# Mutations in a minibinder against ADP-ribosyltransferase EFV

The target was the TR mART core domain of NAD(+)--arginine ADP-ribosyltransferase EFV from Enterococcus faecalis. Its site combined polar strand residues, aromatic side chains on helices, and neighboring loops.

Target sequence: LDFFGQSDLQDDSDKWVAGLKPEQVNAMKDYTSDAFAKMNKILRNEKYNPREKPYLVNIIQNLDDAISKFKLKHDIITYRGVSANEYDAILNGNVFKEFKSTSINKKVAEDFLNFTSANKDGRVVKFLIPKGTQGAYIGTNSSMKKESEFLLNRNLKYTVEIVDNILEVTILG

Starting 84-residue binder: GGYFELEVNGNILTVKLVNLDPKIDKEKIEKFLEKNSDDPKDPVDVKIEKIGDDYFIIITSSEESIDIIRKLFIKALRHTDAAN

Here is the predicted structure of the unmutated complex.
Amino acid sequence: LDFFGQSDLQDDSDKWVAGLKPEQVNAMKDYTSDAFAKMNKILRNEKYNPREKPYLVNIIQNLDDAISKFKLKHDIITYRGVSANEYDAILNGNVFKEFKSTSINKKVAEDFLNFTSANKDGRVVKFLIPKGTQGAYIGTNSSMKKESEFLLNRNLKYTVEIVDNILEVTILG
Amino acid sequence: GGYFELEVNGNILTVKLVNLDPKIDKEKIEKFLEKNSDDPKDPVDVKIEKIGDDYFIIITSSEESIDIIRKLFIKALRHTDAAN
């Protein structure tokens, strides 16, 4: 899997970025740096600063368009550490209104969760992502360099199943 | 739910823990930085302080190192939805 997995994703990510417009590259860079939380709060219909909305909506639209250009060629498995609140929201919902950052490396997701888990009940969630899903491998193109991030686009439908005490999320599109 | 807020002032990164029980200690932070940092670093000082009812992680280093550390925190917060 590694010989066609991560290295193939990075190659595809580099080609993807080369085909993006400057404003689309900038949106991906802004999301992976400072803008992700406020962008996703707007998408979840949570409180936001009205002065920032035009800026954030512009980034959201550009990022959506950018991710739509990525062509996922294979089914992949990714992971995300989530708080108890996010875990319950995933378990009881059927659509992600916001962008979702996930990692192709389970250990990375575990490390991030262990570091940021302010409450005891955080969990790592497994994502089953079919080929053709609207998502993009960010890789070394992130503002943060050396990310194993597979970024899911907004408004993706999903189903859930608990398998061996792991919440598995299957993305439907 | 609780979250983290970040503020940079030159060579100081302040991480405010909002509505969080501070399970994070200095050693855990130092291990996280060591494990997840790729570049040689200037010396890094880490303090955890309680001011009123709020907890703060105060990280002091060079401005360049602070930028790298800030970005590492942002990555972790994005992947766990722990930012405001």

On the target, E147 and E149 offered negative charge, F36, F112, F115 and M144 offered nonpolar surface, and the loop residues T116 and S117 offered hydroxyl groups. All structures and binding effects here were computed, and none was measured in an experiment. Each round tested a binder mutation against the baseline, meaning the best design so far.

## Round 1: R78N

R78N, in helix 2, was computed to be unfavorable. Arginine had formed salt bridges with target E147 and E149, hydrogen-bonded to the T32 backbone and packed against Y31, T32 and F36. The mutant could not be placed reliably, but short, neutral asparagine presumably could not replace that network.

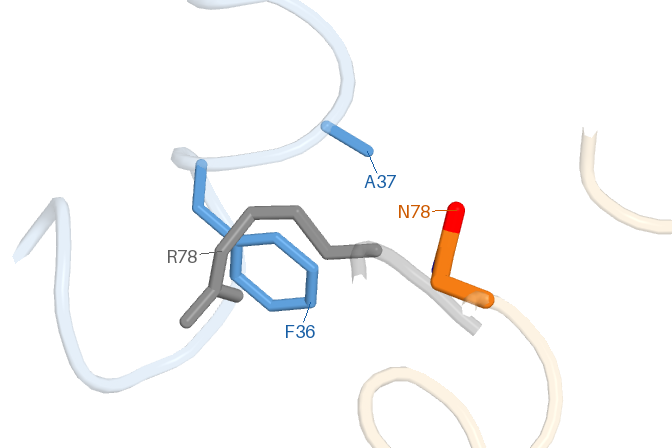
R78N near target F36 and A37 (blue), with the old binder overlaid on the new pose, the old side chain gray and the new one orange. Dashes in these pictures mark polar contacts in a single prediction; the description keeps to bonds found in a majority of the models.

## Round 2: R78W

With R78W, the predicted effect was strongly negative. Its pose was also uncertain, leaving no new contacts to interpret. Tryptophan offered bulk without the charge that had suited the target's glutamates.

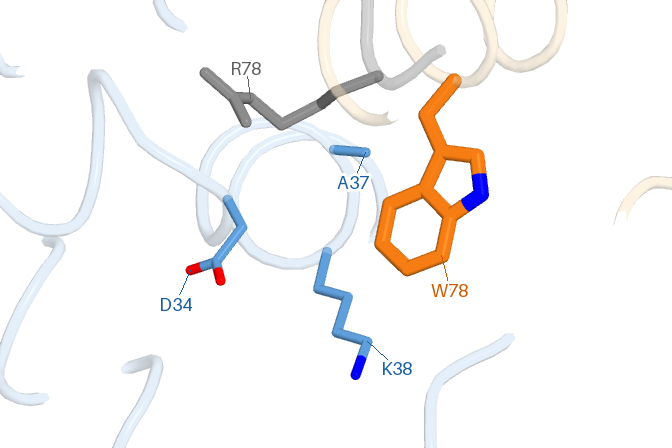
R78W near target D34, A37 and K38, with the old binder overlaid on the new pose.

## Round 3: K75D

K75D, in helix 2, was probably inferior by the score. Lysine had rested against target F112, M144 and E147. Aspartate kept the first two contacts but brought negative charge near E147, suggesting repulsion.

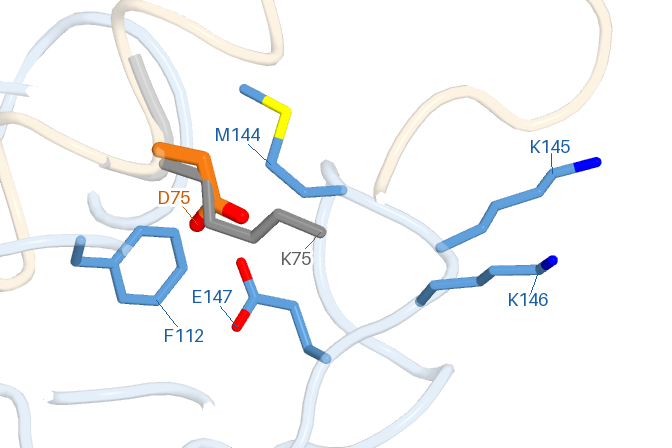
K75D beside target F112, M144 and E147.

## Round 4: N84Q

The modelled interface deteriorated with N84Q, at the binder's C-terminus. The longer amide exchanged a hydrogen bond to target K41 for one to R44. Binder Y3 gained contacts, but binder R70 lost its salt bridge to target D34, so the cost may have arisen away from the mutation.

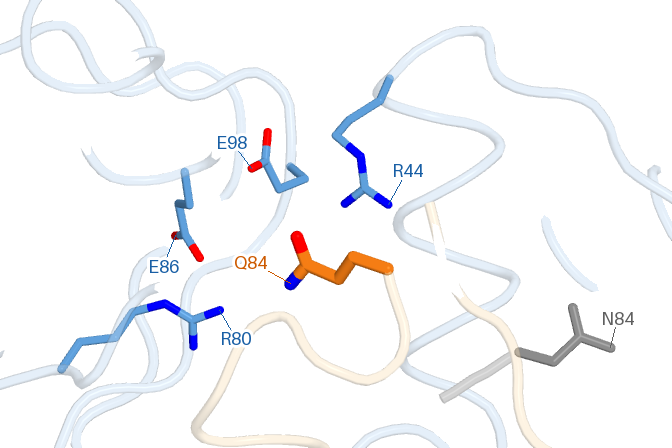
N84Q near target R44, R80 and E86, with the old binder overlaid on the new pose.

## Round 5: H79L

H79L, in helix 2, had a negative predicted effect. Leucine preserved packing against target S101, T102, F112 and E149, but lost the hydrogen bond to E147 and a backbone bond to R80. Nonpolar packing alone seemed insufficient in these partly polar surroundings.

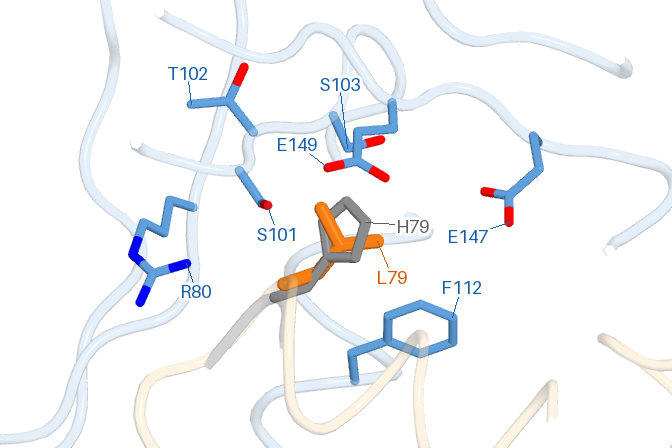
H79L among target S101, T102, F112, E147 and E149.

## Round 6: D25E

D25E, in helix 1, was superior by the score and became the baseline. Aspartate had made no lasting target contact, whereas glutamate hydrogen-bonded to target T116 and S117, including the S117 backbone. Binder F4 and K28 also gained packing against target F115. The extra methylene probably brought the loop within reach.

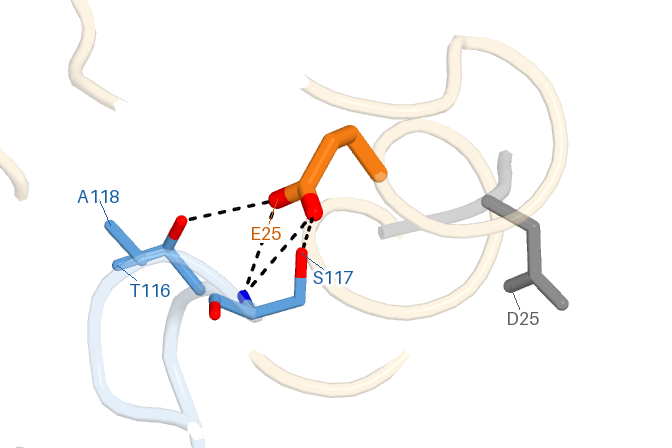
D25E beside target T116, S117 and A118.

## Round 7: H79Y

Back in helix 2, H79Y was computed to be unfavorable. Tyrosine kept the hydrogen bond to target E147, added one to the E149 backbone and reached S103 and V108. However, binder E25, K28 and K35 each lost packing, so accommodating the larger ring may have disturbed helix 1.

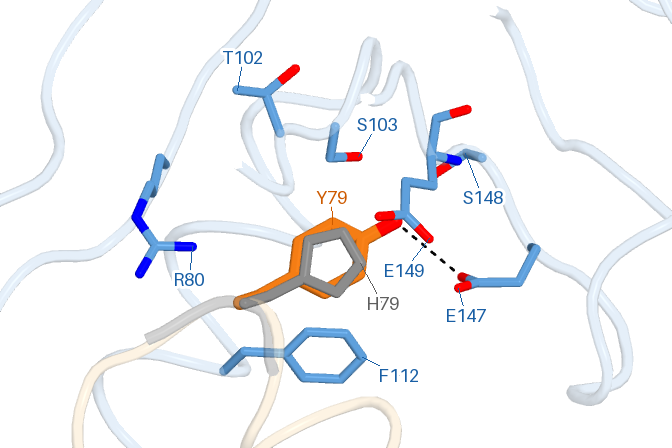
H79Y among target T102, S103, F112, E147 and E149.

## Round 8: F32L

The predicted effect of F32L, in helix 1, was about neutral, and the baseline stayed. Phenylalanine had touched target F112 and F115, while leucine reached only F115. An aromatic ring appeared dispensable here, although new contacts elsewhere may have compensated.

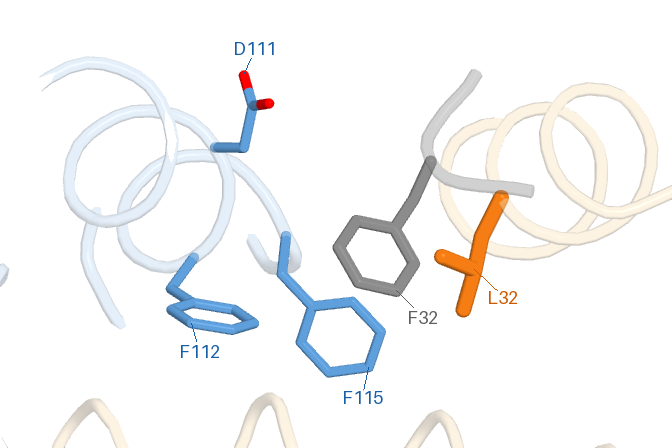
F32L near target D111, F112 and F115.

## Round 9: E25Q

E25Q, in helix 1, was roughly equal by the score and was not kept. Glutamine replaced the hydrogen bonds to target T116 and S117 with one to the F115 backbone. Taken with D25E, this suggested that polar reach mattered more than charge or any particular partner.

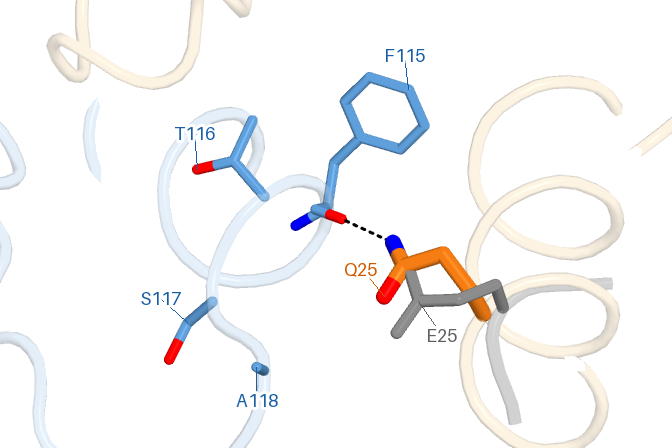
E25Q beside target F115, T116 and S117.

## Round 10: R78W

On the baseline carrying D25E, the modelled interface deteriorated with R78W in helix 2. The binder shifted, and tryptophan lay against target F36, A37, N40 and R80. This packing apparently could not repay the lost salt bridges to target E147 and E149 and the bond to T32.

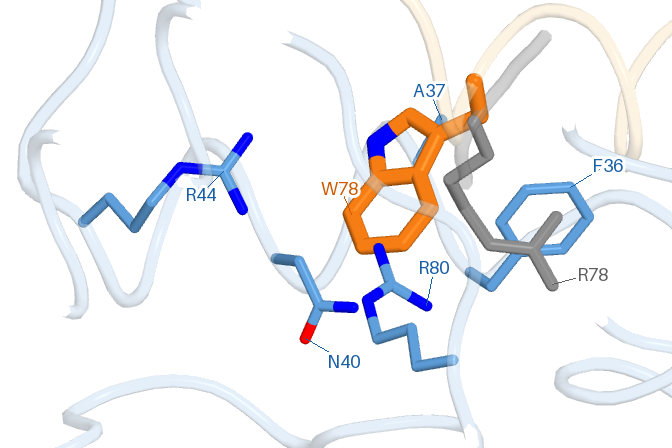
R78W near target F36, A37, N40 and R80, with the old binder overlaid on the new pose.

## Round 11: A76P

A76P, in helix 2, was inferior by the score. Both residues touched target F112 and F115, but binder K35 lost its salt bridge to target D111. Proline lacks the backbone hydrogen that helices use for bonding, so it may have strained this segment.

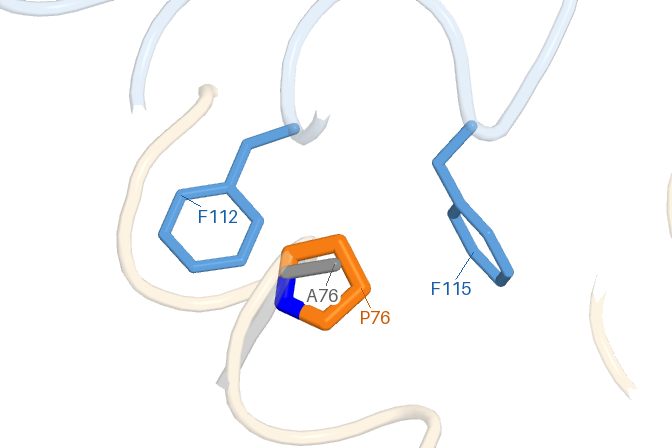
A76P beside target F112 and F115.

## Round 12: F4I

The modelled interface improved with F4I, in strand 1, which joined D25E in the baseline. Phenylalanine had contacted target F115 and T116, and isoleucine retained only F115. The contacts did not explain the gain, though beta-branched isoleucine generally suits strands and may have fitted better.

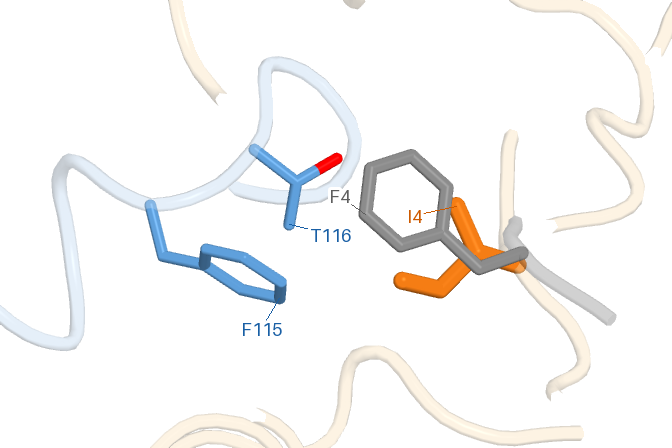
F4I beside target F115 and T116.

## Round 13: R78W

With F4I in place, R78W in helix 2 was computed to be highly unfavorable. In a shifted pose, tryptophan met target F36, A37, N40 and R44 without replacing arginine's salt bridges. Binder K28 and K35 also lost their bonds to target N114 and D111, respectively, suggesting that the disruption spread to helix 1.

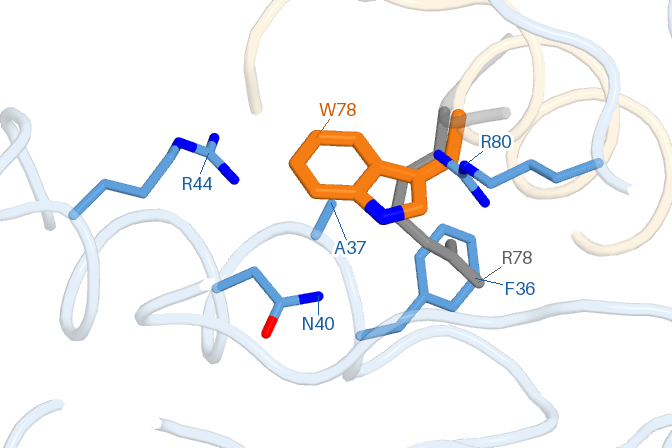
R78W near target F36, A37, N40 and R44, with the old binder overlaid on the new pose.

## Round 14: D81K

For D81K, in the C-terminal loop, the predicted effect was negative. Aspartate had sat near the like charge of target E86, whereas lysine lay against target A37 and made a backbone bond to R80. Binder T80 and N84 lost backbone bonds to the target, so rearranging the loop may have cost more than relieving the repulsion gained.

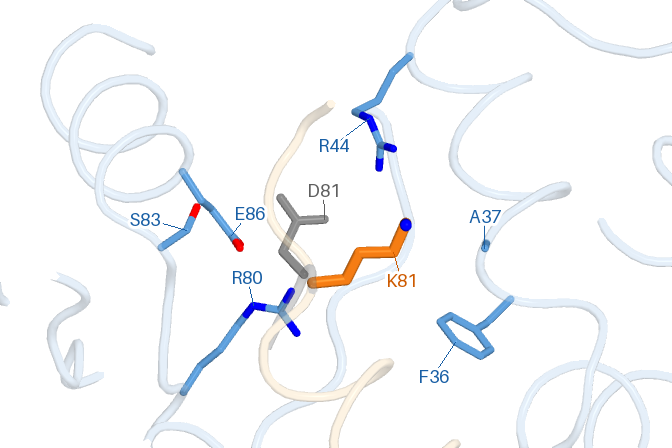
D81K among target A37, R80 and E86.

## Round 15: K71M

K71M, in helix 2, was computed to be favorable and entered the baseline. Methionine kept lysine's contact with target M144 and added K145, while binder L77 gained packing against target F36. A flexible, uncharged chain plausibly suited M144 and could approach K145 without repulsion.

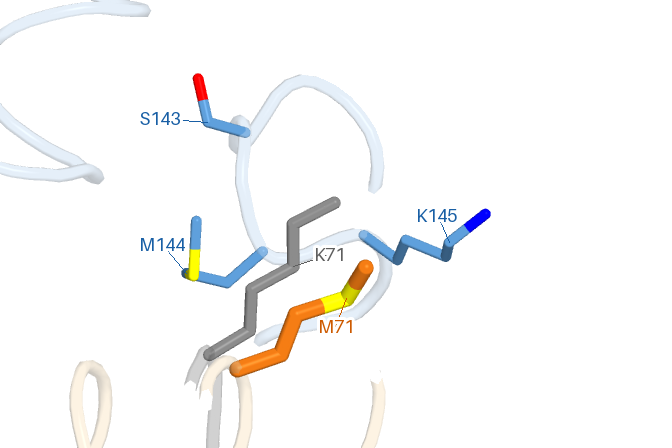
K71M beside target S143, M144 and K145.

## Round 16: R78W

Alongside K71M in helix 2, R78W was far inferior by the score. The pose moved again, exchanging arginine's polar network for packing against target F36, A37 and N40. Binder M71 also lost contact with target M144, consistent with arginine helping to position the whole helix.

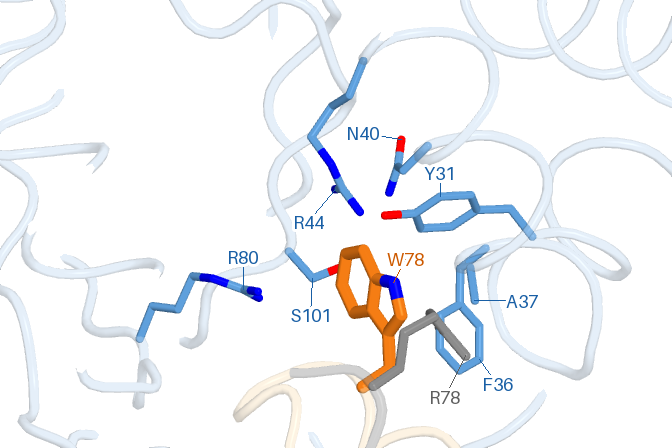
R78W near target Y31, F36, A37 and N40, with the old binder overlaid on the new pose.

## Round 17: I4F

The modelled interface deteriorated sharply with I4F, a reversion in strand 1, so isoleucine stayed. Phenylalanine kept target F115 and regained T116, but binder F32 lost contact with target F112, and binder L77 with target F36. The ring may have disturbed packing elsewhere, although these changes did not clearly explain so large a drop.

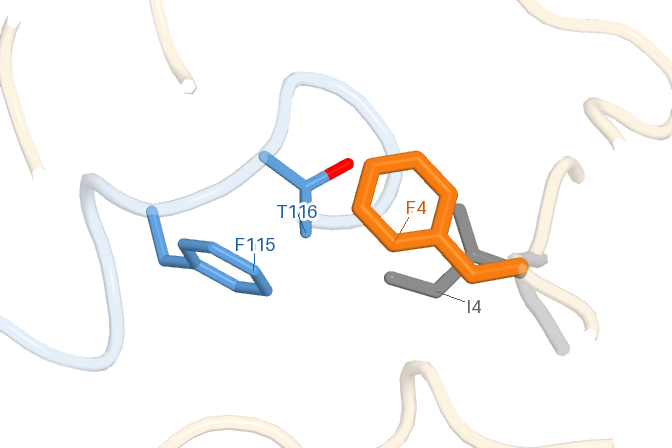
I4F beside target F115 and T116.

## The final design and the target's preferences

The best design carried F4I, D25E and K71M. It was far superior to the start by the score, and its interface was predicted with confidence.

Final sequence: GGYIELEVNGNILTVKLVNLDPKIEKEKIEKFLEKNSDDPKDPVDVKIEKIGDDYFIIITSSEESIDIIRMLFIKALRHTDAAN

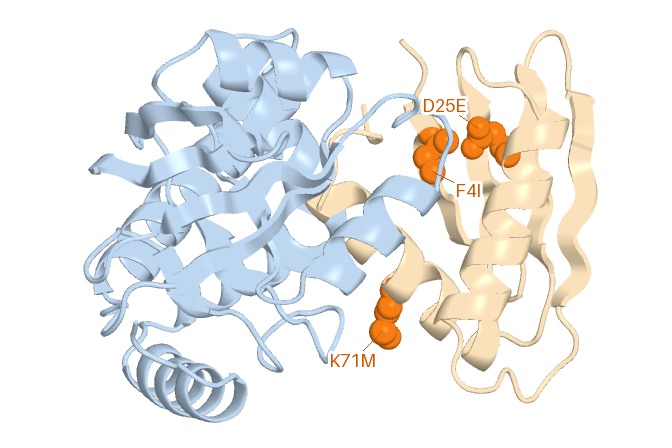
The final complex, with the target pale blue, the binder pale orange and the side chains of binder I4, E25 and M71 as orange spheres.

The predictions favored an interface built around binder R78 and H79, with arginine pairing with target E147 and E149 and histidine supplying a compact polar ring. Along the same helix, they favored methionine at 71 against target M144 and K145, alanine over proline at 76, and probably lysine over aspartate at 75.

Around target F115 and the following loop, they favored isoleucine at binder position 4 and a polar side chain longer than aspartate at 25, either glutamate or glutamine. Position 32 accepted phenylalanine or leucine.

The predictions argued against asparagine or tryptophan at binder position 78, leucine or tyrosine at 79, phenylalanine at 4, lysine at 81 and glutamine at 84. They generally favored new contacts only when the existing interface was preserved.